Side-chain changes in a minibinder against an Undibacterium HD phosphohydrolase

A tryptophan one residue from the end of the chain is the most distinctive feature of this site on a metal-dependent HD superfamily phosphohydrolase from Undibacterium. The site also takes in a helical surface with several nonpolar side chains and a loop rich in charged ones.

Target sequence: MQSLSPDQMLELSACWDGLMQQLQADPVQAQSCRDWLYQHYVQPERHYHQFSHILALLRYARQYRDHLANPLVVDAAIWFHDVIYDTRAKDNEAQSALQAAYWLKQFGTDAAIIDAVVACIVATAGHHVPENELAIPDLPLFLDFDLAILGQSAEVYQAYTQAIQAEYQWVPGMLYRAGRKKLLTQFLERPRLYFTDTFFELYEHSARRNIAHEIAQLTLFSWP

Starting binder sequence: MISFFRMIFEDFTNNPDARIDELRRELGLDPNSPRGRRIRRFAERKLRKAKRSLDEYDRRHGYR

The binder has 64 residues and three helices, so any residue numbered above 64 belongs to the target. All structures and outcomes here are computed predictions, with nothing measured at the bench. Each step makes one change to the template, the best design up to that point, and is judged against it.

With L54→A, in the binder's third helix, the modelled interface deteriorates. The leucine rests against target W170, whereas the alanine variant cannot be placed on the target with confidence. A lone methyl group is probably too short to reach the indole ring, and the template keeps L54.

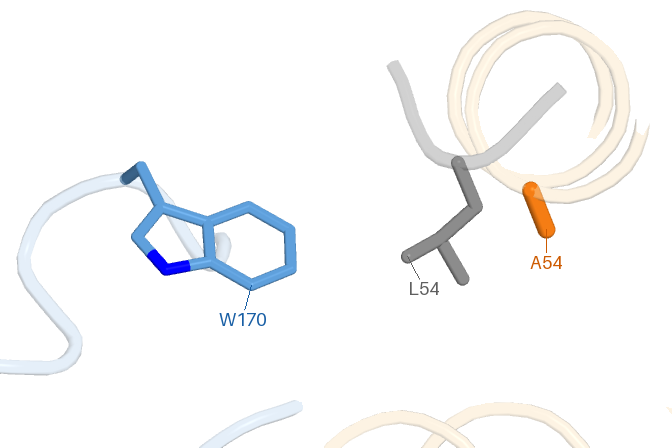
L54→A beside target W170, with the old side chain in gray, the new one in orange and the target's residues in blue. The close-ups each come from a single predicted structure, whose polar contacts are dashed; the text follows the consensus of the predictions, so the two can differ.

F4→E, in the first helix, improves the modelled interface. The phenylalanine lies against target L183 and Q186, while the glutamate only grazes A125 and G126. Elsewhere, binder M7 gains contact with target K90, and binder E26 loses its salt bridge to K181. These contacts do not readily explain the gain, though they suggest that the position has no need of an aromatic ring. E4 is carried forward.

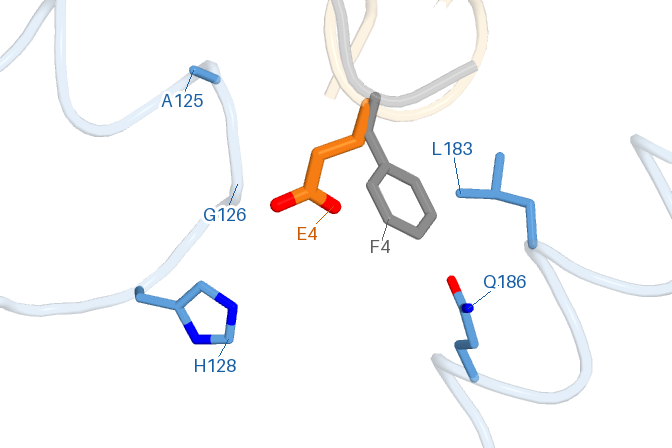
F4→E with target A125, G126, L183 and Q186.

When D58→K reverses a charge in the third helix, the modelled interface deteriorates sharply. In the template the aspartate forms a salt bridge with target K90, and with lysine no reliable arrangement of the complex emerges. The likely cause is that an attraction has become a repulsion between two positive side chains. D58 stays.

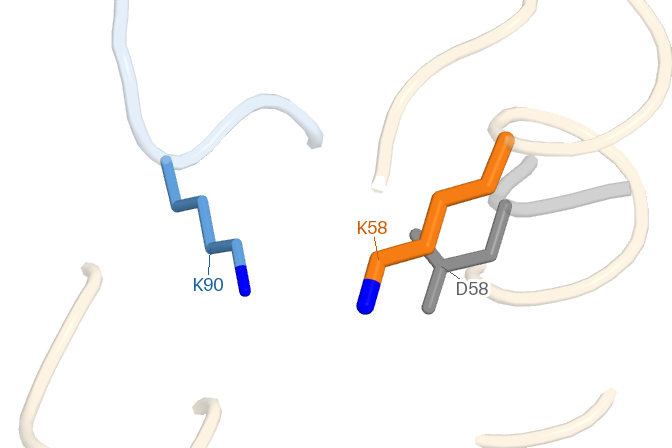
D58→K next to target K90.

The change M1→R, at the binder's N terminus, makes the modelled interface deteriorate. Both residues form backbone hydrogen bonds with target T124 and A125 and touch H127, but only methionine also lies against L183 and F187. Binder S3 loses a backbone hydrogen bond to target E93 as well. A charged guanidinium group seems a poor substitute for methionine among these nonpolar neighbours, and M1 is retained.

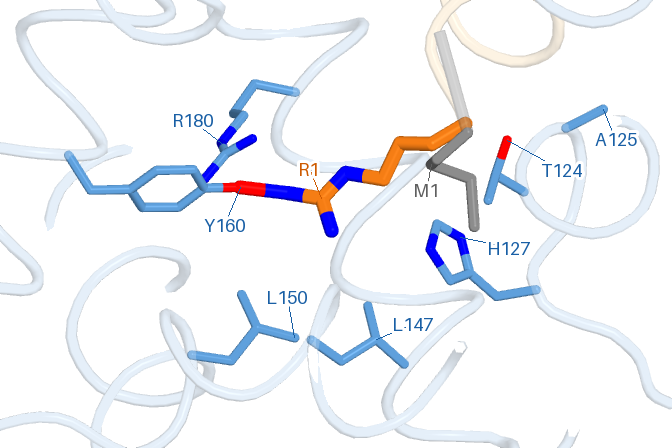
M1→R among target residues including T124, A125 and H127.

A50→K, in the third helix, brings a large deterioration in the modelled interface. The alanine is in light contact with target P172 and L175, and the lysine variant has no dependable predicted placement. Lysine would presumably bring a charge into nonpolar surroundings with nothing to pair it with. The template is unchanged.

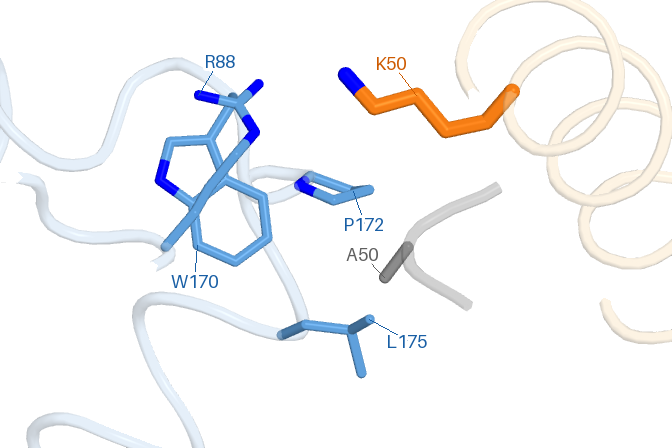
A50→K, laid onto the earlier design's pose, with target R88, W170, P172 and L175.

After L27→A, in the second helix, the modelled interface deteriorates. Leucine leans on W223, the tryptophan in the target's tail, while alanine holds no consistent contact. The salt bridge from binder E26 to K181 returns, but binder I2 and S3 lose backbone hydrogen bonds to E93, and binder F12 parts from K182. The broad indole face appears to need a longer side chain to cover it, so L27 remains.

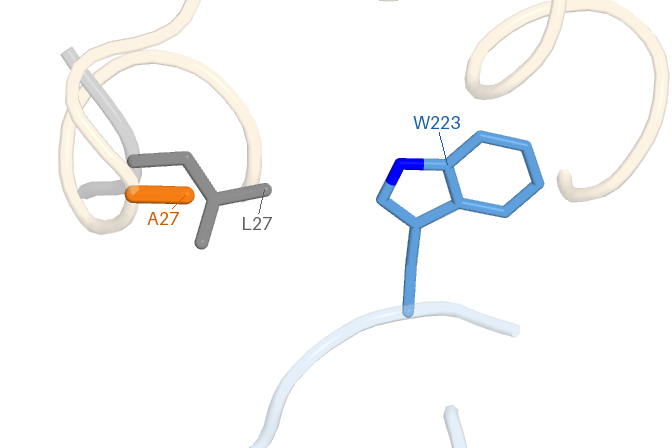
L27→A beside target W223.

With F5→M, in the first helix, the modelled interface improves. Both side chains sit among the same target residues: Y168, Y176, G179, R180 and L183. The backbone hydrogen bonds from binder I2 and S3 to E93 disappear, as does the contact of binder F9 with G179, so the contacts alone do not account for the result. One possibility is that flexible methionine fits this hollow more comfortably than a rigid ring. M5 joins E4 in the template.

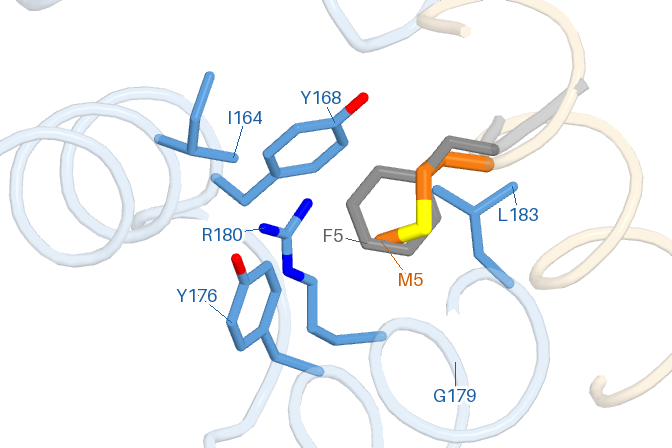
F5→M with target I164, Y168, Y176, G179, R180 and L183.

I39→F, in the third helix, improves the modelled interface. Isoleucine only brushes target W223 and P224, whereas phenylalanine settles against M174 and W223. Nearby, binder L27 gains contact with S222 and binder R35 forms a hydrogen bond to the W223 backbone, although some first-helix contacts are lost. The larger ring plausibly fills the space between the target's helix and its tail, as aromatic rings pair well with both methionine and tryptophan. The template takes on F39.

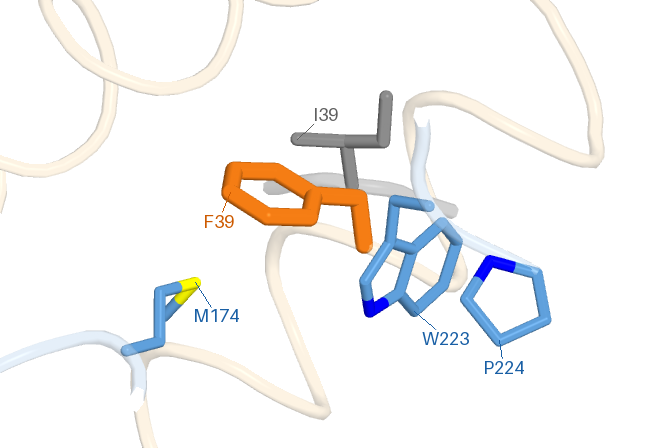
I39→F with target M174, W223 and P224.

Under R6→L, in the first helix, the modelled interface deteriorates. The arginine donates a hydrogen bond to the backbone of target R88 and lies along K90, despite their like charges. Leucine touches both residues and removes that charge conflict, but its side chain cannot form the hydrogen bond. The bond seems to be worth more than the repulsion costs, and R6 is kept.

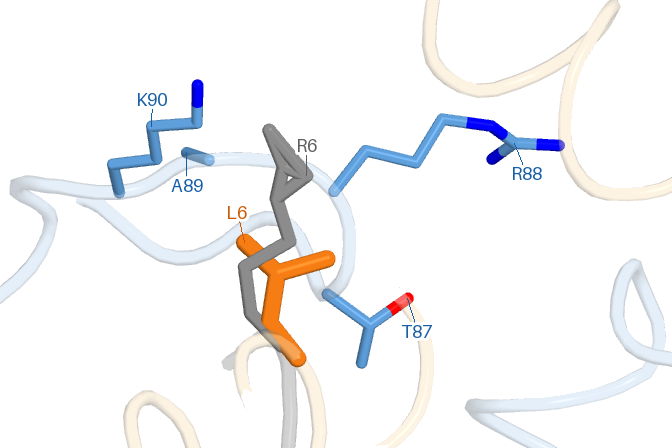
R6→L alongside target T87, R88, A89 and K90.

Y57→F, in the third helix, leaves the modelled interface about where it was. Either ring rests on target D86, R88 and A89. Binder R6 gains side-chain contact with R88, while binder Y63 loses contact with K90. The tyrosine hydroxyl apparently adds little in this template, where it lacks the hydrogen bond to D86 seen in the starting design. With nothing gained, Y57 stays.

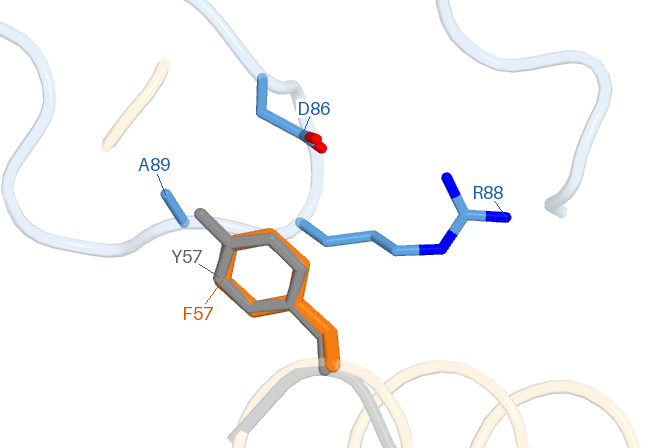
Y57→F against target D86, R88 and A89.

When L23→V shortens a side chain in the second helix, the modelled interface deteriorates. Leucine sits against target M174, while valine merely skims M174, A178 and L220. Several first-helix contacts appear without making up the difference. Shorter reach is the simplest reading, and valine's lower preference for helices may add to it. The template retains L23.

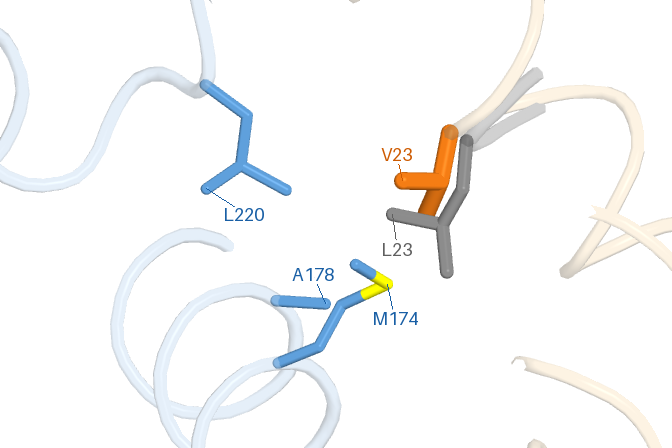
L23→V near target M174, A178 and L220.

With A43→D, in the third helix, the modelled interface deteriorates severely. Aspartate makes fuller contact with target M174 than the alanine does, but this sets a carboxylate against a nonpolar side chain. Binder L27 also comes away from S222 and W223, and binder F12 shifts from G179 to L175. The cost of stripping water from a charge, together with disturbed packing at the target's tail, probably outweighs the added contact. A43 is kept.

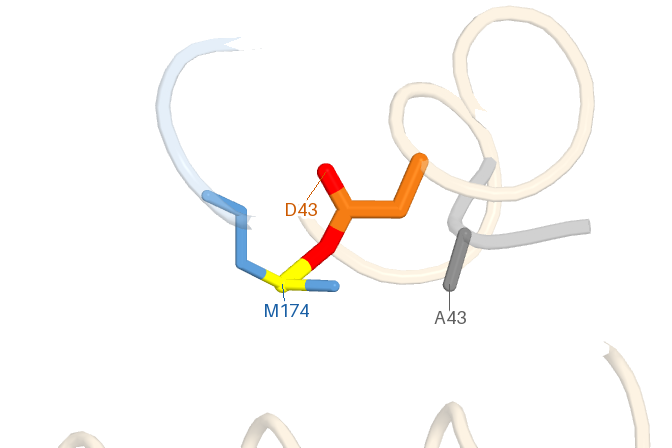
A43→D beside target M174.

I8→N, in the first helix, causes the modelled interface to deteriorate. Isoleucine covers target G179, K182 and L183. Asparagine still touches K182 and adds a hydrogen bond to the G179 backbone, but it gives up L183. Nonpolar coverage of this target helix appears to matter more than the new polar bond, so I8 remains.

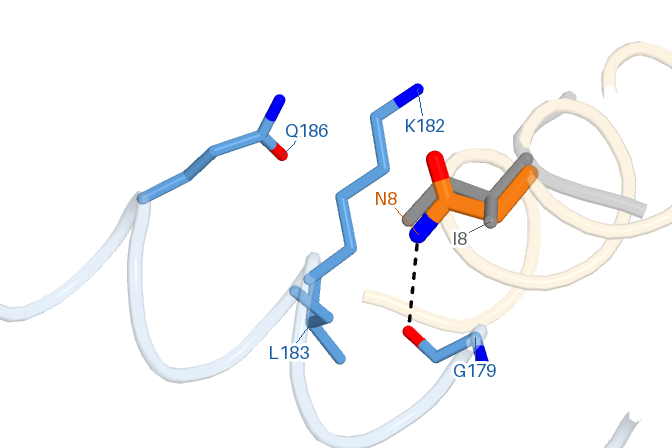
I8→N with target G179, K182, L183 and Q186.

Back at position 6, R6→M makes the modelled interface deteriorate. Like leucine, methionine lies against target R88 and K90 without bonding to the R88 backbone, and here binder Y63 also loses its packing against A89 and D91. Two differently shaped nonpolar replacements now fall short, which supports the inference that arginine's hydrogen bond is the useful feature. R6 stays in the template.

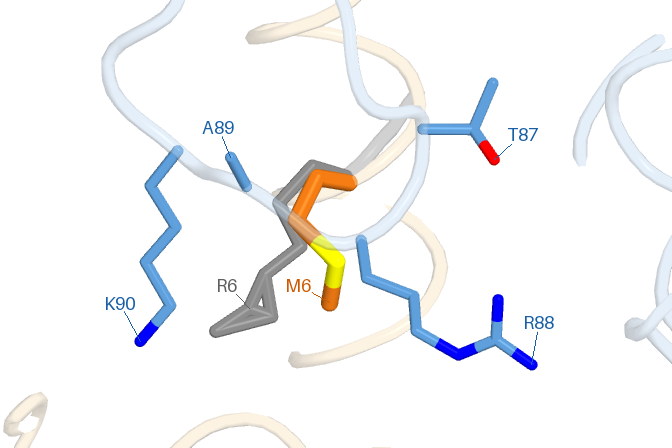
R6→M alongside target T87, R88, A89 and K90.

M5→G, in the first helix, produces a steep deterioration in the modelled interface. Methionine's packing against target Y168, Y176, G179, R180 and L183 gives way to a backbone hydrogen bond with Y168. The binder's N terminus loosens too: M1 loses its bond to A125 and its contact with F187, and S3 its hydrogen bond to E93. Glycine likely leaves the hollow empty and makes the start of the helix less stable. M5 is retained.

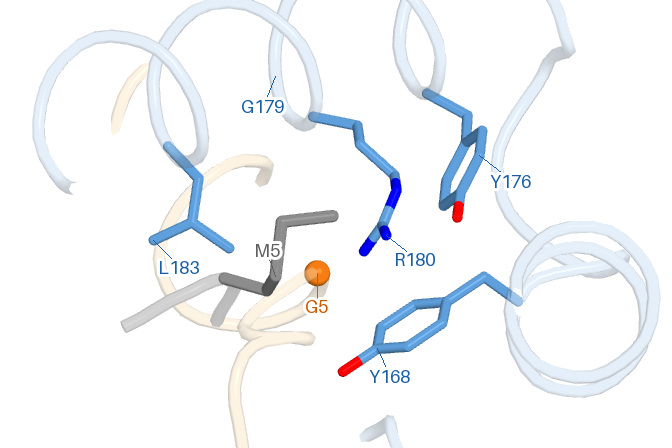
M5→G with target Y168, Y176, G179, R180 and L183.

After L54→E, in the third helix, the modelled interface deteriorates greatly. In this template the leucine touches target R88 and W170, while glutamate finds no lasting partner, even with a positive arginine nearby. Taken with the alanine variant, this suggests that the position needs nonpolar bulk against W170. The template keeps L54.

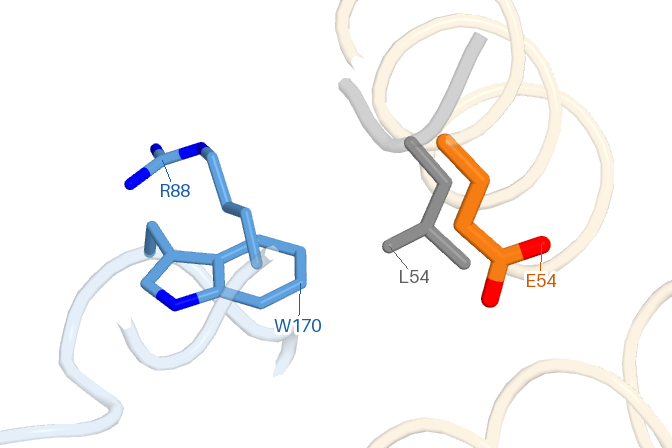
L54→E with target R88 and W170.

With A50→L, one helical turn away, the modelled interface improves greatly. Alanine only just reaches target W170, P172 and L175, whereas leucine nestles against W170, V171 and L175. Binder L54 loses contact with R88, and binder Y63 with A89. Leucine seems to fill a nonpolar space that alanine leaves mostly vacant, which also suggests that lysine's difficulty here lies more in its charge than in its bulk. L50 enters the template.

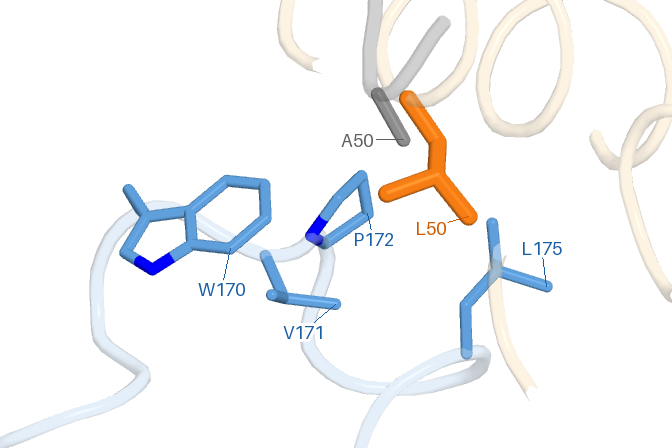
A50→L among target W170, V171, P172 and L175.

K49→I, at the adjacent position, leaves the modelled interface essentially level. Isoleucine lies against target P172, which the lysine scarcely reaches, but the closer contact brings no clear benefit. The position may be too peripheral for extra packing to count, and K49 stays.

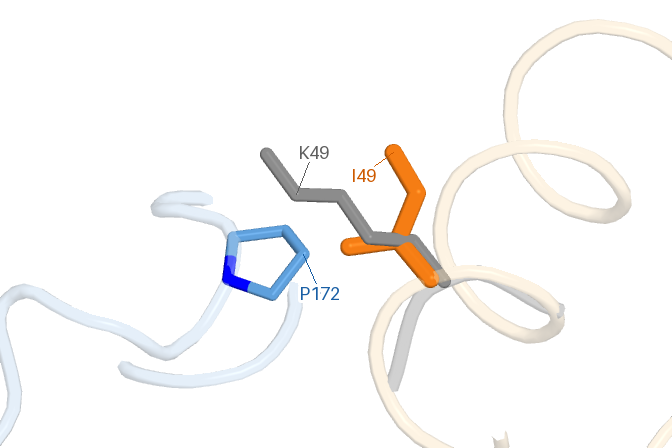
K49→I beside target P172.

The best design of the series carries F4→E + F5→M + I39→F + A50→L. Its modelled interface is greatly improved over that of the starting binder and is predicted with confidence.

Final binder sequence: MISEMRMIFEDFTNNPDARIDELRRELGLDPNSPRGRRFRRFAERKLRKLKRSLDEYDRRHGYR

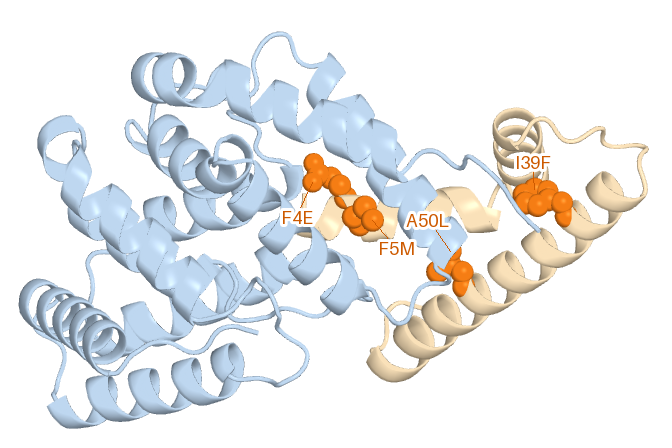
The whole final complex, with the target in pale blue, the binder in pale orange and the side chains that differ from the start as orange spheres.

For this target, the predictions favor a binder whose N-terminal region lays nonpolar side chains along the helical surface. Binder M1 meets target L183 and F187, binder I8 covers K182 and L183, and binder M5 occupies the hollow by Y168 and Y176, where methionine is preferred to phenylalanine and strongly preferred to glycine. Binder I2, F9 and F12 add contacts but are untested. Position 4 fares better with glutamate than with phenylalanine.

They also favor nonpolar bulk around the target's two interface tryptophans: leucines at binder positions 50 and 54 for W170, and L27 and F39 for W223, with L23 and a small, uncharged A43 beside target M174. At the charged loop, the preference is for specific polar partners, namely arginine at binder position 6 for the R88 backbone and aspartate at 58 near K90. Position 57 accepts tyrosine or phenylalanine, and position 49 lysine or isoleucine.

The predictions argue against charged side chains at binder positions 1, 43, 50 and 54, a positive charge at 58, a polar residue at 8 and a nonpolar one at 6. They likewise disfavor cutting back the side chains of binder M5, L23, L27 and L54, which appear to need their length to reach the target.